The surface that this nanobody covers is formed mainly by the ends of two helices and the loops that lead away from them. It offers nonpolar side chains and exposed backbone groups, bordered by charged residues. The target is an NADPH-dependent FMN reductase-like domain-containing protein from Pseudomonadota.

Target sequence: MANVGRRQGRVLAFCGSSWRPARPRRLVEAAVDQLRVRHGIDSETCDLIDAGPGIAAFRREEMDAEARLLLERIEAAPALIIGCPVFQGGYPGLFKHVFDQIPEGALRDVPVLLTACGGGLRHALIVEHYLRPLFGYFEALTVPTAVYACAAEMDGDILATALGKRLEMAVEQFATLLTERRWAA

Starting nanobody: QVQLVESGGGLVQPGGSLRLSCAASGFTISNAVMGWFRQDPGKEREFVAALIGRVDITAYADSVKGRFTISRDNAKNTLYLQMNNPKPEDTAVYYCARGRGGSAVNKPEKYDYWGQGTQVTVSS

All structures and effects on binding described here are computed, not measured. Residues are numbered sequentially along each chain, without an antibody numbering scheme.

At the start, the binder's first two complementarity-determining loops, CDR1 and CDR2, lay Val33, Ile52, Val55 and Ile57 across a patch that includes target Ile41, Pro78, Leu178 and Thr179. The third loop, CDR3, runs past target Thr179, His39 and Gly40. Each trial mutates the template, meaning the best design so far, which changes only when a variant surpasses it.

Trial 1 makes I52L in CDR2, and by the model's reckoning the variant is a weaker binder than the template. Ile52 rests against target Ile41 and Thr179. Leucine keeps both contacts and adds target Leu178, but binder Ala104 loses its contact with target His39, and binder Val105 its contact with target Ile41. Moving the side-chain branch may unsettle CDR3, at a cost that outweighs the local gain.

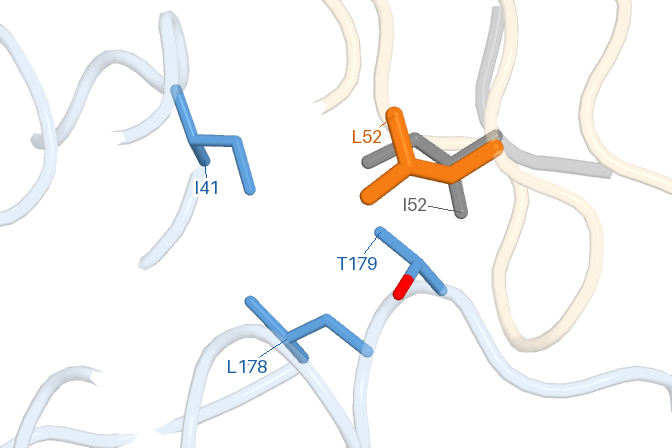
I52L beside target Ile41, Leu178 and Thr179, with the old side chain in gray, the new one in orange and target residues in blue. Dashes in these pictures mark polar contacts in a single prediction; the description keeps to bonds found in a majority of the models.

In trial 2, the I52V/G53A form is predicted to perform far worse against the target than the template. Valine shortens the side chain that meets target Ile41 and Thr179, while alanine restricts the backbone at a glycine with no steady target contact. The variant cannot be placed reliably on the target, and the two effects cannot be separated.

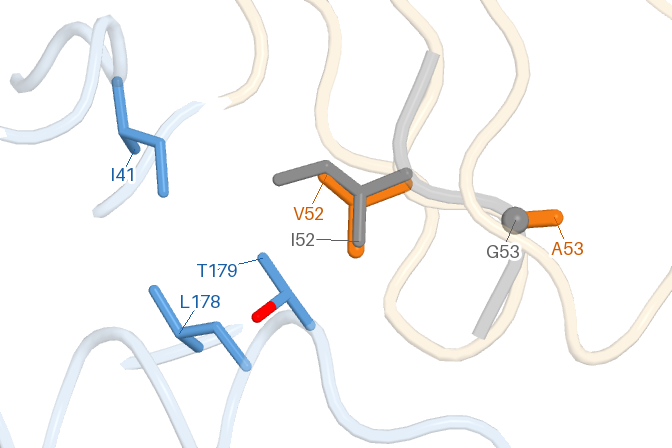
I52V/G53A with target Ile41, Leu178 and Thr179.

Trial 3 tests G102I in CDR3, and predicted affinity declines steeply from that of the template. The backbone of Gly102 hydrogen-bonds to target Thr179; with isoleucine, no dependable binding mode emerges. A β-branched residue allows fewer backbone conformations than glycine, a restriction that the loop, with its present neighbors, may be unable to absorb.

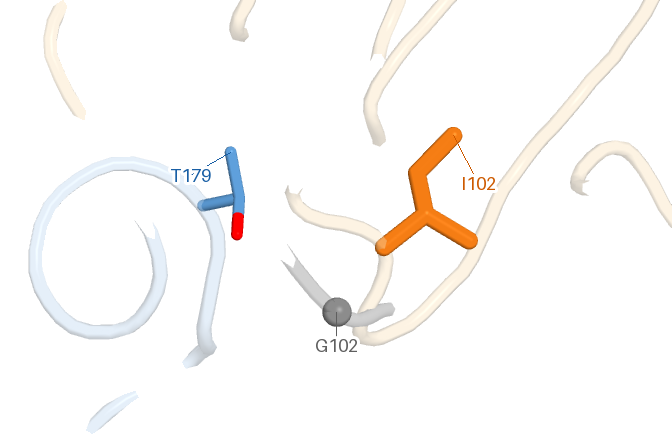
G102I with target Thr179.

Trial 4 combines R54I/A59G/A104E, and the variant's modelled affinity is much lower than the template's. In the template, Arg54 hydrogen-bonds to the backbone of target Leu177 and Glu180, Ala59 grazes target Gly40 and Asp42, and Ala104 lies against target His39. The variant has no convincing fit. An isoleucine side chain cannot replace arginine's hydrogen bonds, although any of the three mutations could contribute.

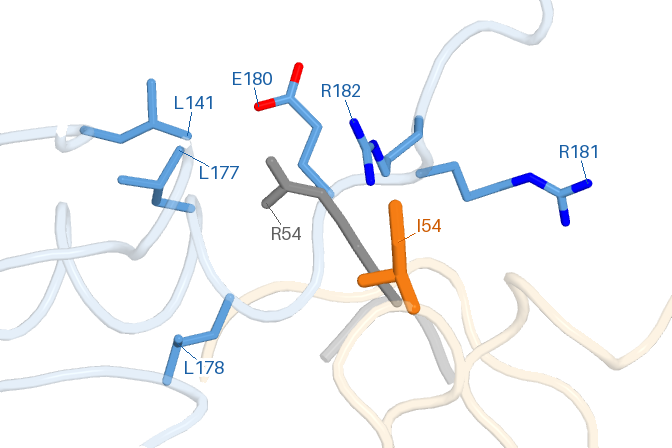
R54I, overlaid on the template's pose, with target Leu177, Leu178, Glu180 and Arg182.

Trial 5 makes A104N alone, giving what the model judges a far weaker binder than the template. The methyl group that touches target His39 becomes a larger, polar amide, and the position of the nanobody becomes uncertain. A reasonable inference is that this part of CDR3 passes too close to the target helix to accommodate much side chain.

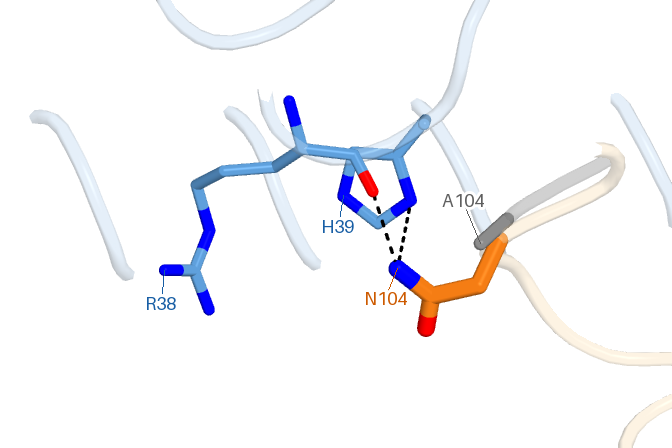
A104N with target Arg38 and His39.

In trial 6, the I52V/S103G form is predicted to perform better than the template. Val52 retains contact with target Thr179 but no longer reaches target Ile41. Ser103 hydrogen-bonds to target His39 and touches target Ala175, whereas Gly103 bonds through its backbone to target Thr179. Binder Ala104 exchanges its packing against target His39 for a backbone hydrogen bond to it, and binder Ile57 loses contact with target Leu178. Glycine may let CDR3 settle into a better hydrogen-bonding arrangement, though neither mutation is tested alone. Both are carried forward.

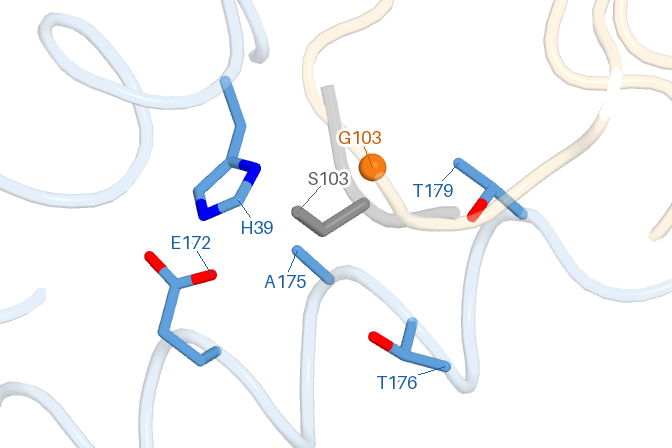
S103G with target His39, Ala175 and Thr179.

Trial 7 tests R54N, and computed affinity falls sharply from that of the new template. Arg54 in CDR2 donates a hydrogen bond to the backbone of target Leu177, and the asparagine variant finds no well-defined placement. Asparagine can also donate hydrogen bonds, but it is shorter and neutral, which suggests that reach or positive charge matters here.

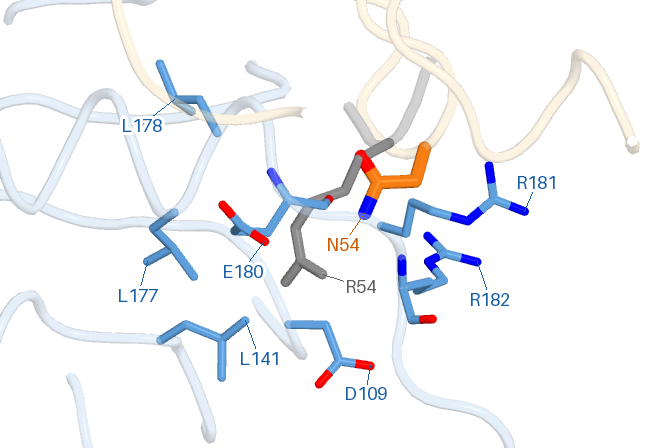
R54N, overlaid on the template's pose, with target Leu177, Leu178 and Glu180.

Trial 8 pairs V33I/G101L, and the expected affinity is far below the template's. Val33 in CDR1 sits against target Thr179, while Gly101 in CDR3 only brushes target Thr179 and Glu180. Both mutations add bulk near the same helix end. Crowding is plausible, but the modelled complex is too uncertain to confirm it.

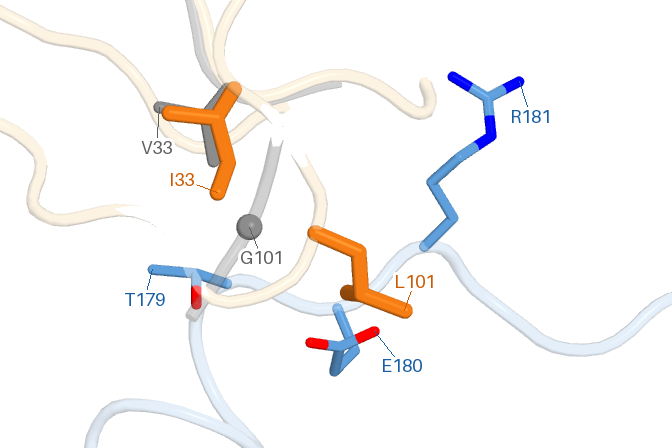
V33I/G101L, overlaid on the template's pose, with target Thr179, Glu180 and Arg181.

Trial 9 makes V105L, and the model rates the variant a much weaker binder than the template. Val105 in CDR3 forms a backbone-to-backbone hydrogen bond with target His39 and leans on target Ile41. Leucine preserves the nonpolar character, yet yields no reliable complex. Valine's compact, β-branched shape may be what allows the two backbones to pair.

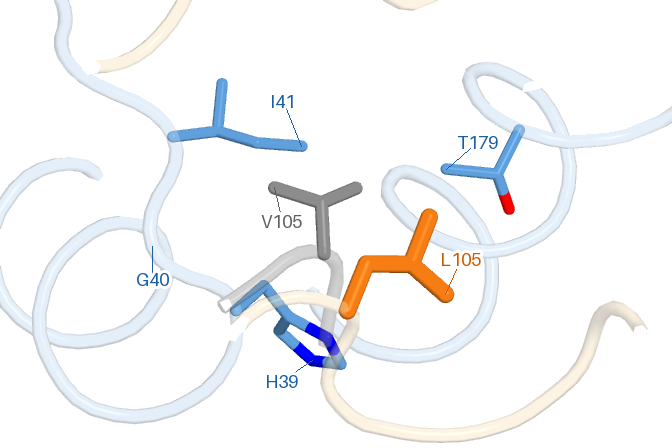
V105L, overlaid on the template's pose, with target His39, Gly40, Ile41 and Thr179.

In trial 10, the I57V/G102N/A104M form is predicted to fare far worse than the template. Before mutation, Ile57 touches target Pro78, and the backbones of Gly102 and Ala104 bond to target Thr179 and His39, respectively. No new contacts can be assigned with confidence. Methionine fits the idea that binder position 104 has little room, but the other mutations may share the blame.

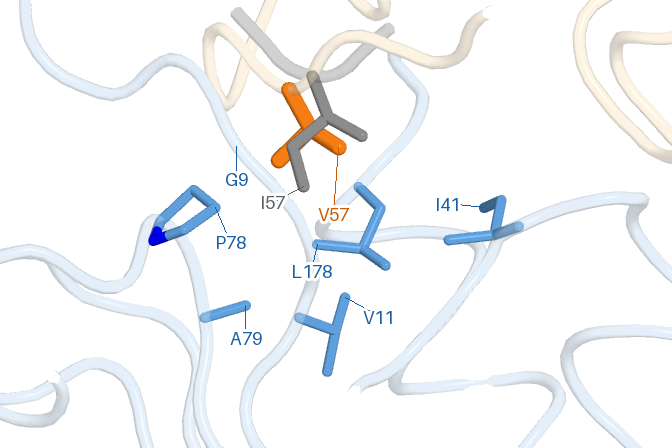
I57V with target Gly9, Ile41, Pro78 and Leu178.

Trial 11 tests A104G, and predicted affinity improves on that of the template. Glycine keeps the backbone hydrogen bond to target His39, which requires no side chain, and binder Lys107 gains a hydrogen bond to the backbone of target Arg38. Removing the methyl group probably gives CDR3 the room or flexibility to follow the helix end more closely. A104G joins I52V/S103G in the template.

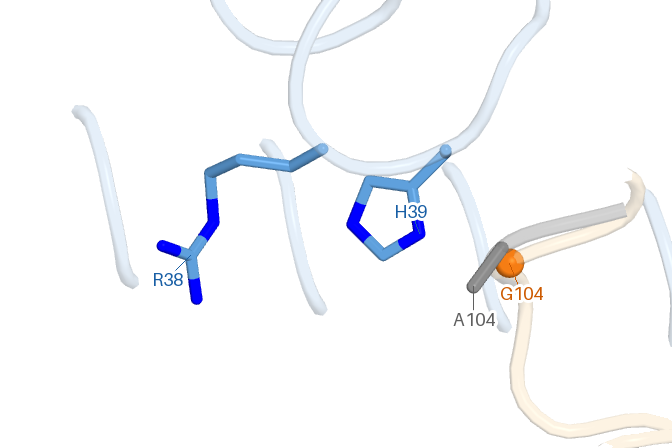
A104G with target Arg38 and His39.

Trial 12 combines V52I/R54M/N106H, and modelled affinity is much lower than the template's. In the template, Val52 contacts target Thr179, Asn106 contacts target Gly40, and Arg54 bonds to the backbone of target Leu177 while lying against target Trp183. The variant has no trustworthy placement. Methionine offers much of arginine's length without its charge or hydrogen-bond donors, which is one possible cause among the three changes.

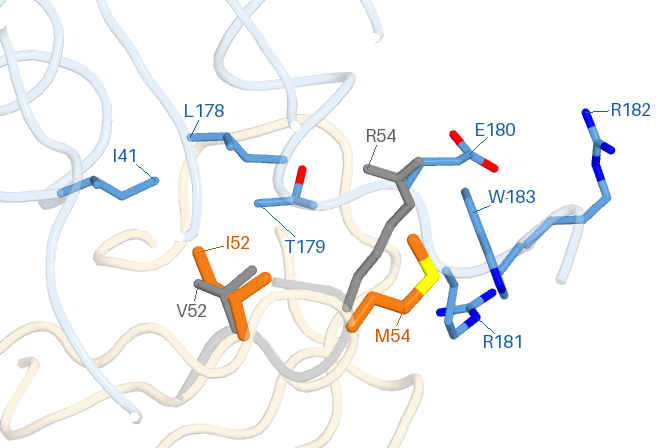
V52I/R54M, overlaid on the template's pose, with target Ile41, Leu178, Thr179 and Trp183.

Trial 13 makes N31L in CDR1, and by the model's estimate the variant binds more weakly than the template. Asn31 only skims target Glu180 and Arg181, whereas leucine packs against target Arg182. The contacts do not explain the decline, although a nonpolar side chain may be poorly suited to this highly charged loop.

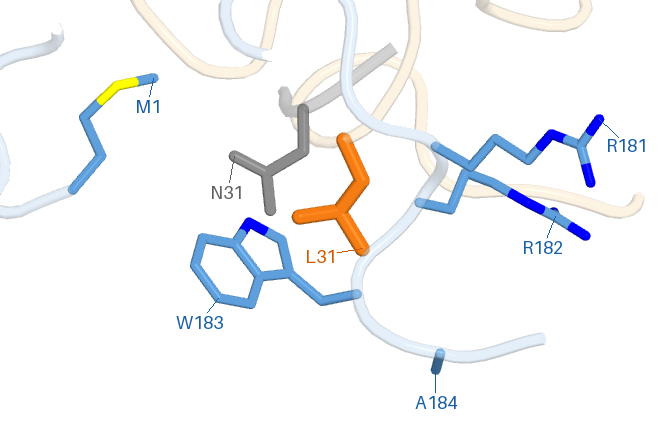
N31L with target Arg181, Arg182 and Trp183.

In trial 14, the I57K/G102P form is expected to perform far worse against the target than the template. Ile57 rests on target Arg10 and Pro78, and the Gly102 backbone bonds to target Thr179. Lysine would bring positive charge near that arginine, while proline removes a backbone NH and stiffens CDR3. Either could account for the lack of a clear binding mode.

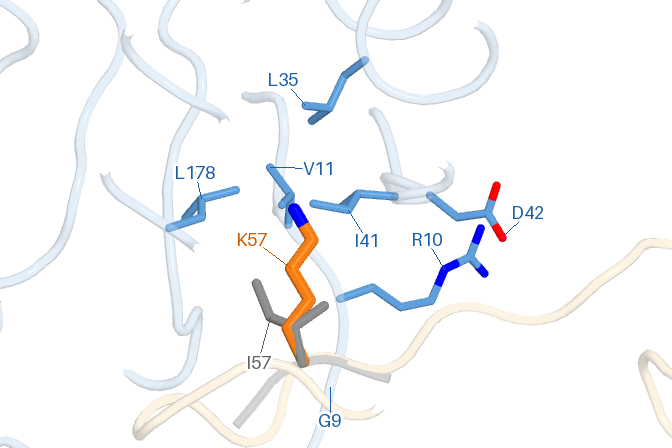
I57K, overlaid on the template's pose, with target Gly9, Arg10, Val11 and Ile41.

Trial 15 tests G99E/D112E, and computed affinity shows a large decline from the template. Neither of these CDR3 positions has a steady target contact beforehand, and the variant cannot be placed with confidence, so contacts offer no explanation. The effect may be indirect, through the shape or charge of the loop.

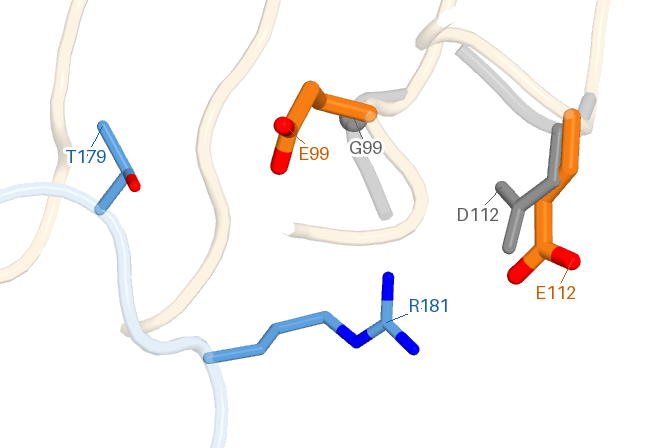
G99E/D112E, overlaid on the template's pose, with target Thr179 and Arg181.

Trial 16 combines R54I/G103S/N106H, and predicted affinity lies far below the template's. The mutations remove the arginine that engages target Leu177 and Trp183, restore serine where glycine bonds to target Thr179, and put a ring beside target Gly40. The resulting complex is poorly defined. The result agrees with the earlier replacements of binder Arg54 but does not isolate that change.

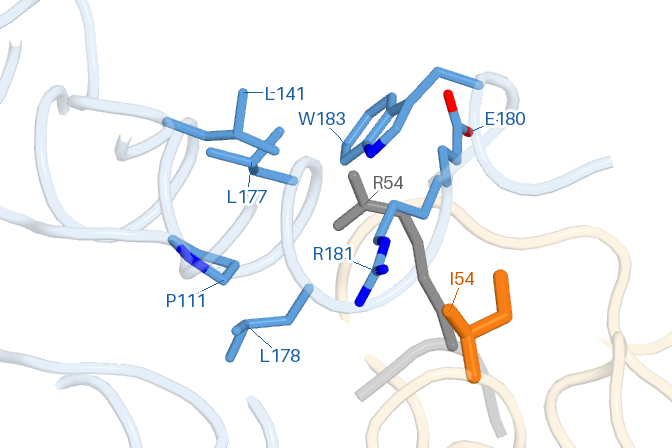
R54I with target Leu177, Leu178, Glu180 and Trp183.

Trial 17 makes L51I/R54A/G104E, which the model reckons a far weaker binder than the template. Leu51 has no persistent target contact. Ala54 lacks the reach with which arginine meets target Leu177 and Trp183, and Glu104 adds bulk and charge where the binder backbone bonds to target His39. No credible fit emerges. Single mutations have shown both of these positions to be sensitive, so either may be responsible.

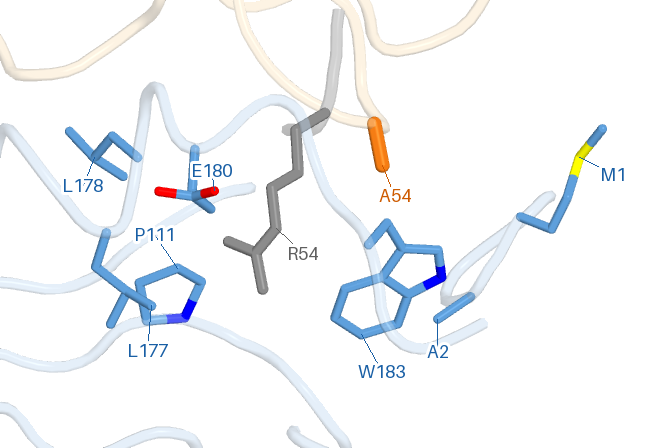
R54A, overlaid on the template's pose, with target Leu177, Leu178, Glu180 and Trp183.

In trial 18, the F27I/G53A/G102I form is predicted to perform better than the template, and all three mutations are kept. Binder position 27 has no steady target contact before or after, and Ala53 gains only a glancing one with target Arg182. Ile102 gives up glycine's hydrogen bond and lightly touches target Thr176 and Thr179.

The clearer gains lie elsewhere. Binder Asn31 pairs its backbone with that of target Arg182, while binder Arg54 packs against target Leu178 and forms a salt bridge with target Glu180. This suggests a readjustment of the loops, for which no single mutation can be credited. G53A and G102I appear in the much poorer variants of trials 2 and 3, so context evidently matters; perhaps the glycines now at binder positions 103 and 104 supply the flexibility that Ile102 removes.

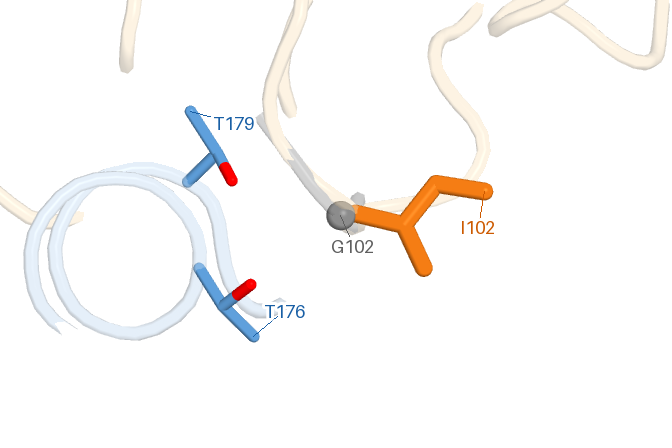
G102I with target Thr176 and Thr179.

This variant is the best design overall. It carries F27I/I52V/G53A/G102I/S103G/A104G, has a confidently modelled interface, and is predicted to bind far better than the starting nanobody.

Final sequence: QVQLVESGGGLVQPGGSLRLSCAASGITISNAVMGWFRQDPGKEREFVAALVARVDITAYADSVKGRFTISRDNAKNTLYLQMNNPKPEDTAVYYCARGRGIGGVNKPEKYDYWGQGTQVTVSS

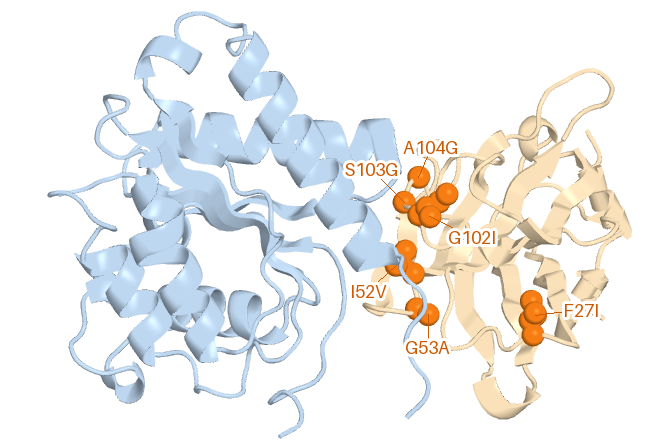
The whole final complex, with the target in pale blue, the binder in pale orange and side chains that differ from the start as orange spheres.

Against this target, the predictions favor a CDR3 that binds largely through its backbone. Glycines at binder positions 103 and 104 bond to target Thr179 and His39, a compact Val105 pairs with the backbone of target His39, and the polar Asn106 and Lys107 reach backbone groups of target Val37, Arg38 and Gly40. Modest nonpolar side chains, binder Val33, Val52, Val55 and Ile57, cover target Thr179, Leu178, Pro111 and Pro78. At the charged border, the favored design has long, positive side chains, Arg54 at target Glu180 and framework Lys65 at target Asp42, with a polar Asn31 beside target Arg182.

The predictions argue against replacing binder Arg54, exceeding the size of alanine at position 104, or placing leucine at position 31, 52 or 105. They accept isoleucine at position 102 only in company with other changes, so it is best kept together with the surrounding loop sequences of the final design.